Antibody Fv variants against a Catenovulum UPF0033 domain-containing protein

The target was a UPF0033 domain-containing protein from Catenovulum, possibly a single domain of it: MRFSLDSTGQMCPMPLLNLKLLLKNCKTGDTIEQSITDKTSLKDIPAWLENKGHQVEIIEKSDGTYLIKSLIL

The starting Fv, with heavy (H:) and light (L:) chains each numbered sequentially, was: VH: EVQLVESGGDLVKPGGSLKLSCAASGFTFSSLAMSWVRQTPDKRLEWVATIYIVGGRTYYPDSVKGRFTISRDNAKNTLYLQMSSLKSEDSAMYYCARLVANKYNKHLYWGQGTLVTVSA VL: DIVMTQSPSSLTVTAGEKVTMSCTSSQSLLLALLFDDDRTWYQQKPGQPPKVLIYWASNRASGVPDRFTGSGSGTDFTLTISSVQAEDLAVYYCQNPPGATITFGGGTKLELK

Predicted structure:
Amino acid sequence: MRFSLDSTGQMCPMPLLNLKLLLKNCKTGDTIEQSITDKTSLKDIPAWLENKGHQVEIIEKSDGTYLIKSLIL
Amino acid sequence: EVQLVESGGDLVKPGGSLKLSCAASGFTFSSLAMSWVRQTPDKRLEWVATIYIVGGRTYYPDSVKGRFTISRDNAKNTLYLQMSSLKSEDSAMYYCARLVANKYNKHLYWGQGTLVTVSA
Amino acid sequence: DIVMTQSPSSLTVTAGEKVTMSCTSSQSLLLALLFDDDRTWYQQKPGQPPKVLIYWASNRASGVPDRFTGSGSGTDFTLTISSVQAEDLAVYYCQNPPGATITFGGGTKLELK
């Protein structure tokens, strides 16, 4: 299943907290697209996801927001 | 049978440059984030760089940011650290390491180290 | 920046004694709990690279004797050696990889009388 999470305007640690809450409902093979503006979260979230074994891609949008795409494994 | 073998440590003068290599074998190198950690003469451990898999994301502490560049060549199973603008405080044993376990691979690895000495 | 404060800096004990050493992280308690106990303990014997003893706060790495116990959560955690053996002479380091950065404690040197 594909999930979306809007964390724009939130500051560390709120984007990670909300990601972890969403992950409770995720299964292997699900994907999450999380929107971020906070630079600290942009560093911490991909590292945390990869440290857990998930695949992660970061896309910078033209408006300066970031999309963190993850495949849950 | 996992091996991490660092090389390229040398004596260099302040302001100099040096490139370290780490040859990896016995595991699937391309699927793991890899790090460099240094141990100074006082035995303190200091993380200096990490490279992740997707997008080649890299992270550095402020002490080396802008001077050190971590890179990898997955076809050669080799991790690199390019060091420039070297200072005496960069003198250390440099280790190639995997520092974080995950549910699919719980093995943490350290190499034997390569010595870097920065001295006038 | 995250500081890992490790104590004591050194210990001198006799074989068979129980030893406890501790680490405290300077990160906020909420942030520490969000990283799911990503705490690691390393042992470094003289002339060797560090090796992992404990990962995820309390899990012993393969081949680590059960006299080594990791405990604690959040910002405070400990390593206990229930009955110190001669081969345990080493420096012990804690690590907390809070996201994109990794920080080590200053080490605890264990010496035997």

All structures and binding outcomes here were predicted by computer, and none was measured.

Substituting L:Phe35 to Tyr in CDR-L1 made predicted binding stronger. The phenylalanine had rested against the target's Leu16 and Trp48, and the tyrosine did the same. Keeping the aromatic ring preserved the fit to this hydrophobic surface, but the added hydroxyl had no evident partner, so the contacts did not explain the gain. This variant became the parent sequence.

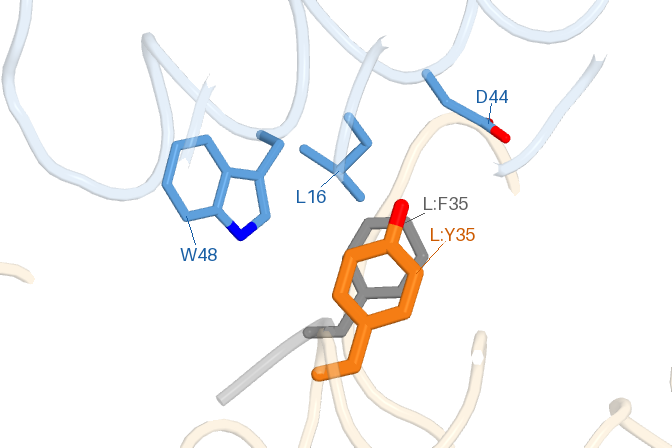
L:Phe35 to Tyr beside the target's Leu16, Asp44 and Trp48, with the old side chain in gray, the new one in orange and target residues in blue. In every panel, a dashed line is a polar contact in that particular model; the discussion ignores those that don't recur across predictions.

When H:Val54 to Tyr was introduced in CDR-H2, predicted recognition of the target improved greatly. Valine had offered only a backbone hydrogen bond to the target's Glu50. Tyrosine kept that bond and also lay against Glu50 and the strand residues Gln55 and Val56. The larger ring probably covered surface between helix and strand that valine was too short to reach. The substitution was carried forward.

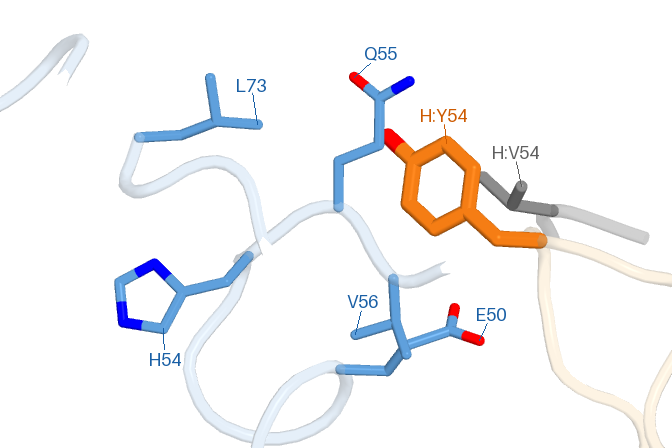
H:Val54 to Tyr with the target's Glu50, His54, Gln55 and Val56.

In models of the complex, the variant combining H:Ile53 to Val in CDR-H2 with L:Pro97 to Leu in CDR-L3 bound more favorably than the parent sequence. H:53 hydrogen-bonded through its backbone to the target's Glu50 with either side chain. L:Pro97 had no consistent contact, whereas the leucine reached the target's Asn51, and elsewhere L:Leu31 settled against the target's Pro13. The added packing was a plausible cause, though neither substitution could be credited alone. Both entered the parent sequence.

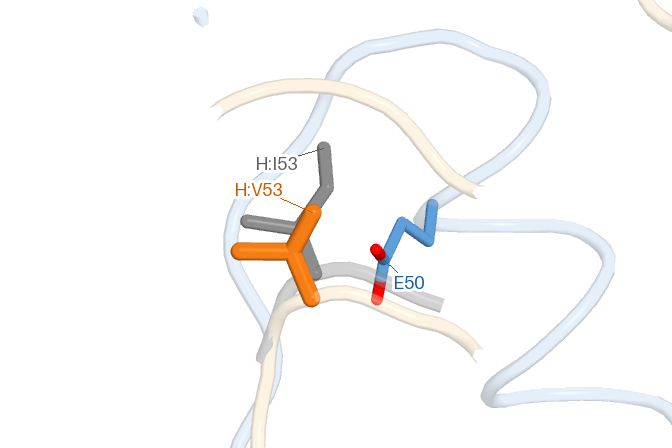
H:Ile53 to Val near the target's Glu50.

With H:Gly55 to Glu in CDR-H2 and L:Gly99 to Ser in CDR-L3, binding was expected to decrease relative to the parent sequence. Neither residue at H:55 engaged the target, and the serine only grazed the target's Asp44, as glycine had, along with Asn51. The larger changes were indirect: H:Tyr54 shifted from the target's Glu50 and Gln55 toward Glu57 and Ile58, and H:Arg57 came off the target's Pro46. This suggested a disturbed CDR-H2, and the pair was dropped.

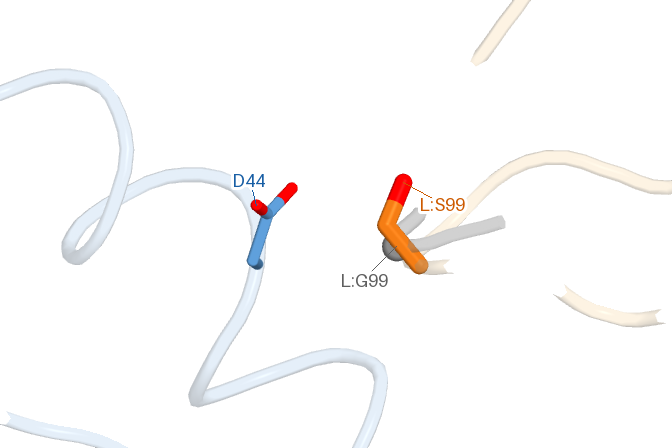
L:Gly99 to Ser near the target's Asp44.

Under H:Gly55 to Glu alone, predicted affinity went down. The glutamate again found no partner, while H:Arg57 lost its salt bridge to the target's Glu50 and its packing on Pro46, touching Ile58 instead. L:Leu31 also left the target's Pro13. Glycine may have allowed a loop shape that glutamate disfavored, or the new negative charge may have competed for the arginine. Either way, this substitution was enough to do harm without the serine, and glycine stayed.

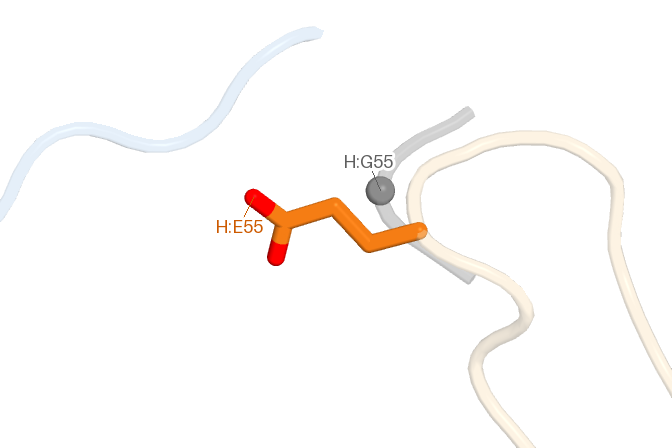
H:Gly55 to Glu, with no target residue near enough to show.

The CDR-H3 substitution H:Lys106 to Gln left predicted binding essentially as it was. Neither side chain made lasting contact with the target, which probably explained why removing the positive charge mattered so little. The parent sequence was kept.

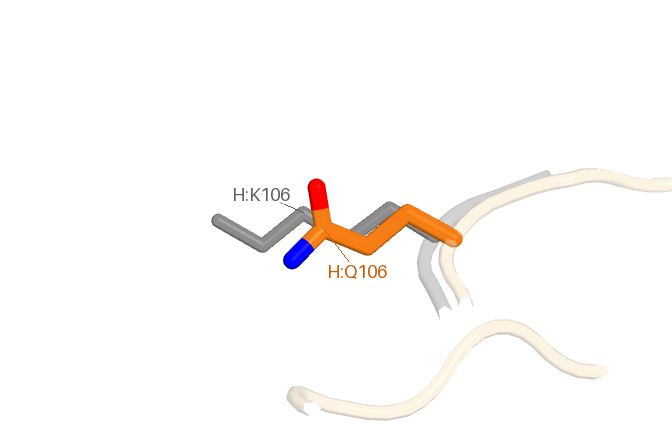
H:Lys106 to Gln, with no target residue in close range.

Pairing H:Tyr54 to Val with L:Asp37 to Glu in CDR-L1 made modelled binding weaker. Valine retained the backbone hydrogen bond to the target's Glu50 but gave up the ring's packing on Glu50, Gln55 and Val56. L:Asp37 had formed a salt bridge with the target's Lys52, which the longer glutamate did not reproduce despite its identical charge. L:Leu97 also lost the target's Asn51. Either substitution could have contributed, and neither was retained.

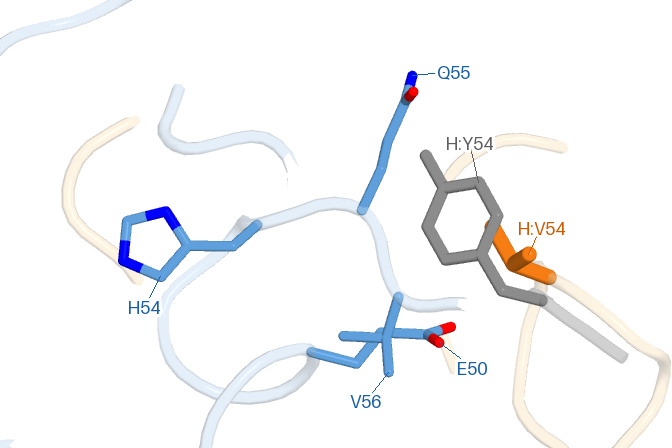
H:Tyr54 to Val with the target's Glu50, His54, Gln55 and Val56.

When H:Tyr54 to Val was made by itself, predicted recognition deteriorated. The valine merely brushed the target's Glu50 and Val56, and this time the backbone hydrogen bond was absent too. A new bond from the L:Gly99 backbone to the target's Asn51 evidently did not compensate. Tyrosine was kept, and the cost of L:Asp37 to Glu on its own remained unknown.

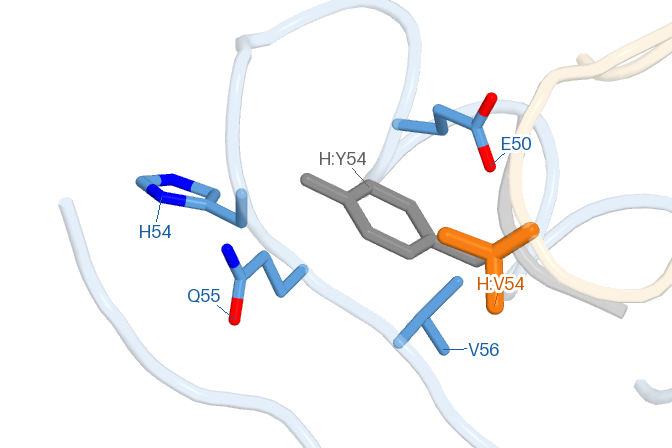
H:Tyr54 to Val as a single substitution, alongside the target's Glu50, Gln55 and Val56.

In the computed complex, the L:Leu33 to Glu variant bound about as favorably as the parent sequence. This CDR-L1 position only skimmed the target's Lys20, before and after. An acid near a lysine could in principle have formed a salt bridge, but none appeared, and the substitution was not adopted.

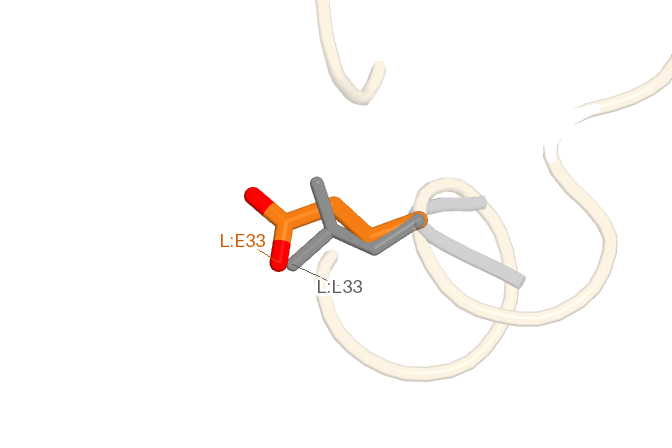
L:Leu33 to Glu, with no target residue close enough to appear.

With H:Asn102 to Asp in CDR-H3 and L:Gly99 to Ser together, binding was expected to stay about level. The asparagine had packed against the target's Lys52 and Gly53, whereas the aspartate kept only Gly53 and formed no salt bridge with the lysine. The serine pressed more closely on the target's Asp44 than glycine had and made a backbone hydrogen bond to Asn51. Nearby, L:Asp36 gained contact with the target's Lys52, but L:Ala100 lost its backbone bond to Asp44. Gains and losses may have cancelled, and the parent sequence stood.

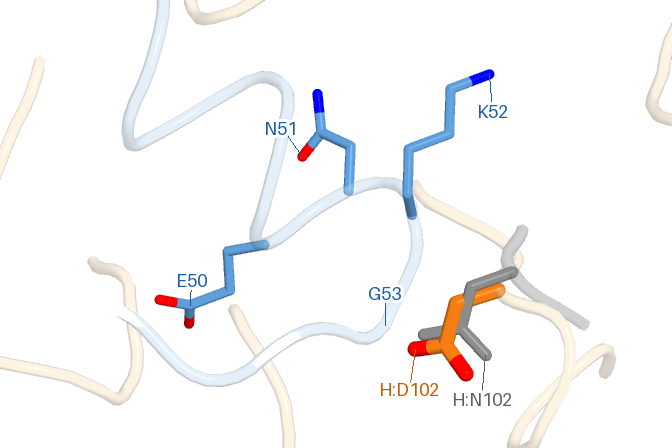
H:Asn102 to Asp with the target's Glu50, Asn51, Lys52 and Gly53.

Under H:Tyr59 to Phe in CDR-H2, computed affinity fell. The tyrosine had hydrogen-bonded to the backbone of the target's Lys43 while packing on Lys43 and Ala47. Phenylalanine kept only the Lys43 packing. Because the two residues differ by just a hydroxyl, that group probably anchored the ring against the target's helix. Tyrosine was retained.

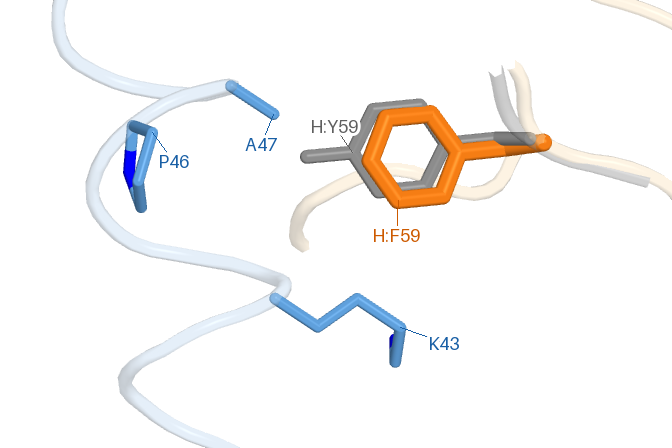
H:Tyr59 to Phe with the target's Lys43, Pro46 and Ala47.

The CDR-L1 substitution L:Leu34 to Asp weakened predicted binding. Leucine had nestled against the target's Pro13, Leu16 and Leu17, with a backbone hydrogen bond to Lys20. Aspartate instead packed on Lys20 and formed a salt bridge with it, leaving the hydrophobic patch. L:Leu31, L:Tyr35 and L:Leu97 also lost their hold on the target's Pro13, Leu16 and Asn51, respectively, although the L:Gly99 backbone gained a bond to Asn51. The salt bridge seemed a poor exchange for so much packing, and leucine stayed.

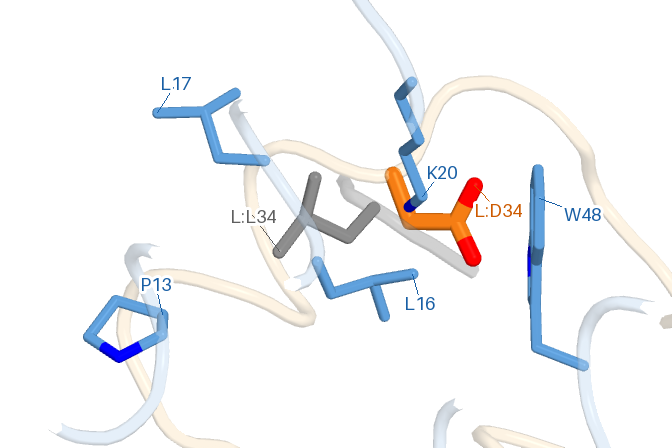
L:Leu34 to Asp with the target's Pro13, Leu16, Leu17 and Lys20.

Changing H:Ala101 to Val in CDR-H3 made predicted binding no different to any clear degree. Both residues had only glancing contact with the target's Asn51, so the extra bulk apparently found nothing to fill. The variant was set aside.

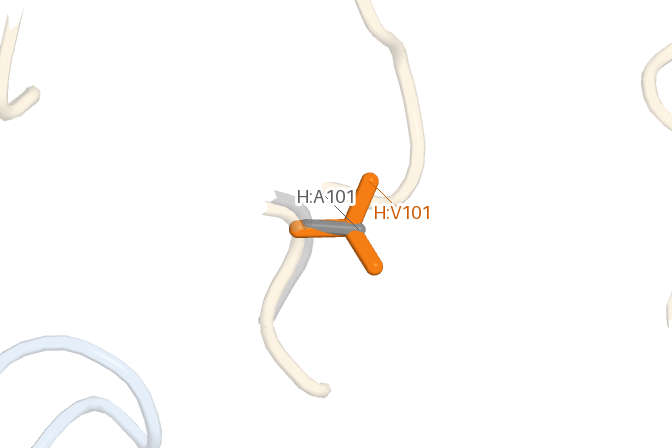
H:Ala101 to Val, with no target residue near enough to draw.

When L:Asp37 to Tyr and L:Leu97 to Phe were made together, modelled recognition worsened. The first removed the salt bridge to the target's Lys52, and the second removed the packing on Asn51. Neither ring established a stable contact in return, so aromatic bulk was not useful in itself. The loss could not be apportioned between the two, and both were discarded.

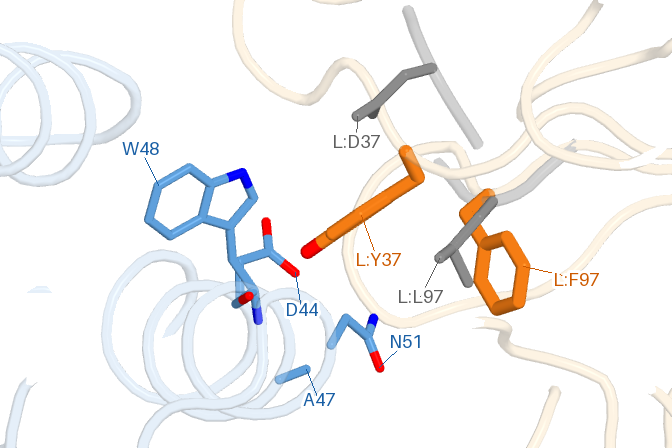
L:Asp37 to Tyr and L:Leu97 to Phe near the target's Asp44, Ala47, Trp48 and Asn51, with the old binder overlaid on the new pose.

In the predicted complex, the L:Leu31 to Arg variant bound roughly as well as the parent sequence. This CDR-L1 position traded packing on the target's Pro13 for a salt bridge with Asp44, while L:Leu34 lost contact with the target's Leu16. The charge pair may have just offset the lost hydrophobic contact. Leucine remained.

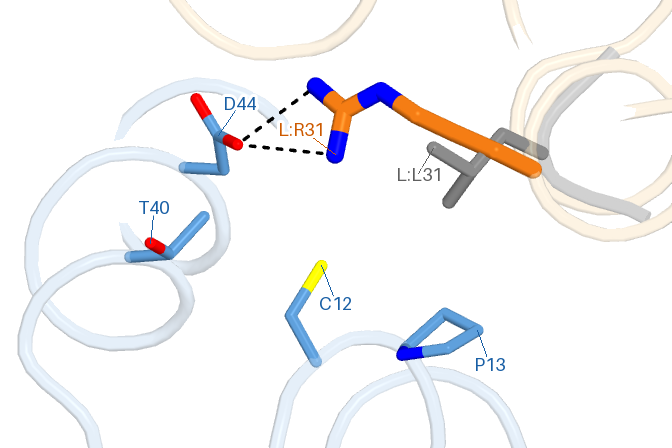
L:Leu31 to Arg with the target's Cys12, Pro13, Thr40 and Asp44.

With H:Tyr54 to Ser, binding was expected to fall below that of the parent sequence. Serine hydrogen-bonded to the target's Glu50 and to the backbone of Val56, but lacked tyrosine's packing on Glu50, Gln55 and Val56. Since small hydrophobic and small polar residues had both fallen short, the site appeared to reward the ring's broad coverage. The substitution was not kept.

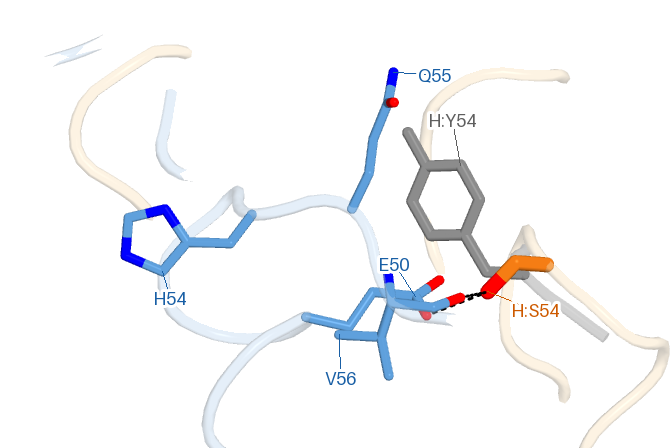
H:Tyr54 to Ser with the target's Glu50, His54, Gln55 and Val56.

The best design overall carried H:Ile53 to Val, H:Val54 to Tyr, L:Phe35 to Tyr and L:Pro97 to Leu. Its interface was modelled with confidence, and it was predicted to bind far better than the starting Fv: VH: EVQLVESGGDLVKPGGSLKLSCAASGFTFSSLAMSWVRQTPDKRLEWVATIYVYGGRTYYPDSVKGRFTISRDNAKNTLYLQMSSLKSEDSAMYYCARLVANKYNKHLYWGQGTLVTVSA VL: DIVMTQSPSSLTVTAGEKVTMSCTSSQSLLLALLYDDDRTWYQQKPGQPPKVLIYWASNRASGVPDRFTGSGSGTDFTLTISSVQAEDLAVYYCQNLPGATITFGGGTKLELK

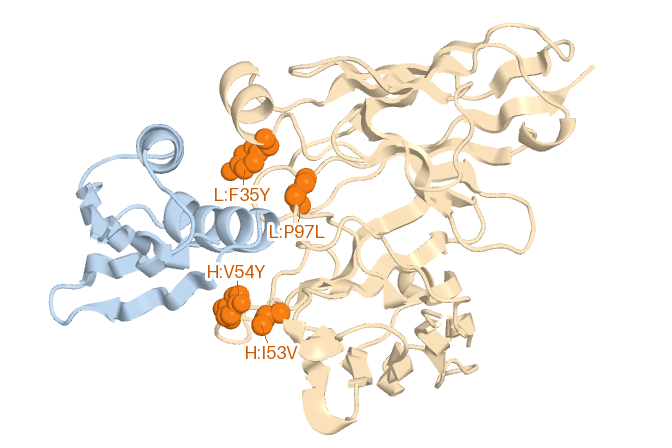
The whole final complex, with the target in pale blue, the binder in pale orange and side chains that differ from the start as orange spheres.

The predictions favored a binder that gripped the target's helix from Lys43 to Lys52 and covered the surfaces beside it. In CDR-H2, that meant a large aromatic residue at H:54 over the target's Glu50, Gln55 and Val56, a hydroxyl-bearing ring at H:59 for the Lys43 backbone, and glycine at H:55, where it seemed to keep H:Arg57 paired with Glu50. In CDR-L1, they favored a hydrophobic L:34 on the target's Pro13, Leu16 and Leu17, with tyrosine beside it at L:35. Aspartate at L:37 for the target's Lys52 and leucine at L:97 for Asn51 also appeared suitable, though both were only varied in combinations. H:Tyr52 against the helix, H:Lys103 and H:Tyr104 at the target's Leu73, and L:Ala100 at Lys43 and Asp44 held contacts but were never varied.

The models argued against shrinking H:54, removing the H:59 hydroxyl, or placing an acid at H:55 or L:34. Substitutions at the peripheral positions H:101, H:106 and L:33 brought no predicted benefit, and neither did new salt bridges that came at the expense of hydrophobic packing.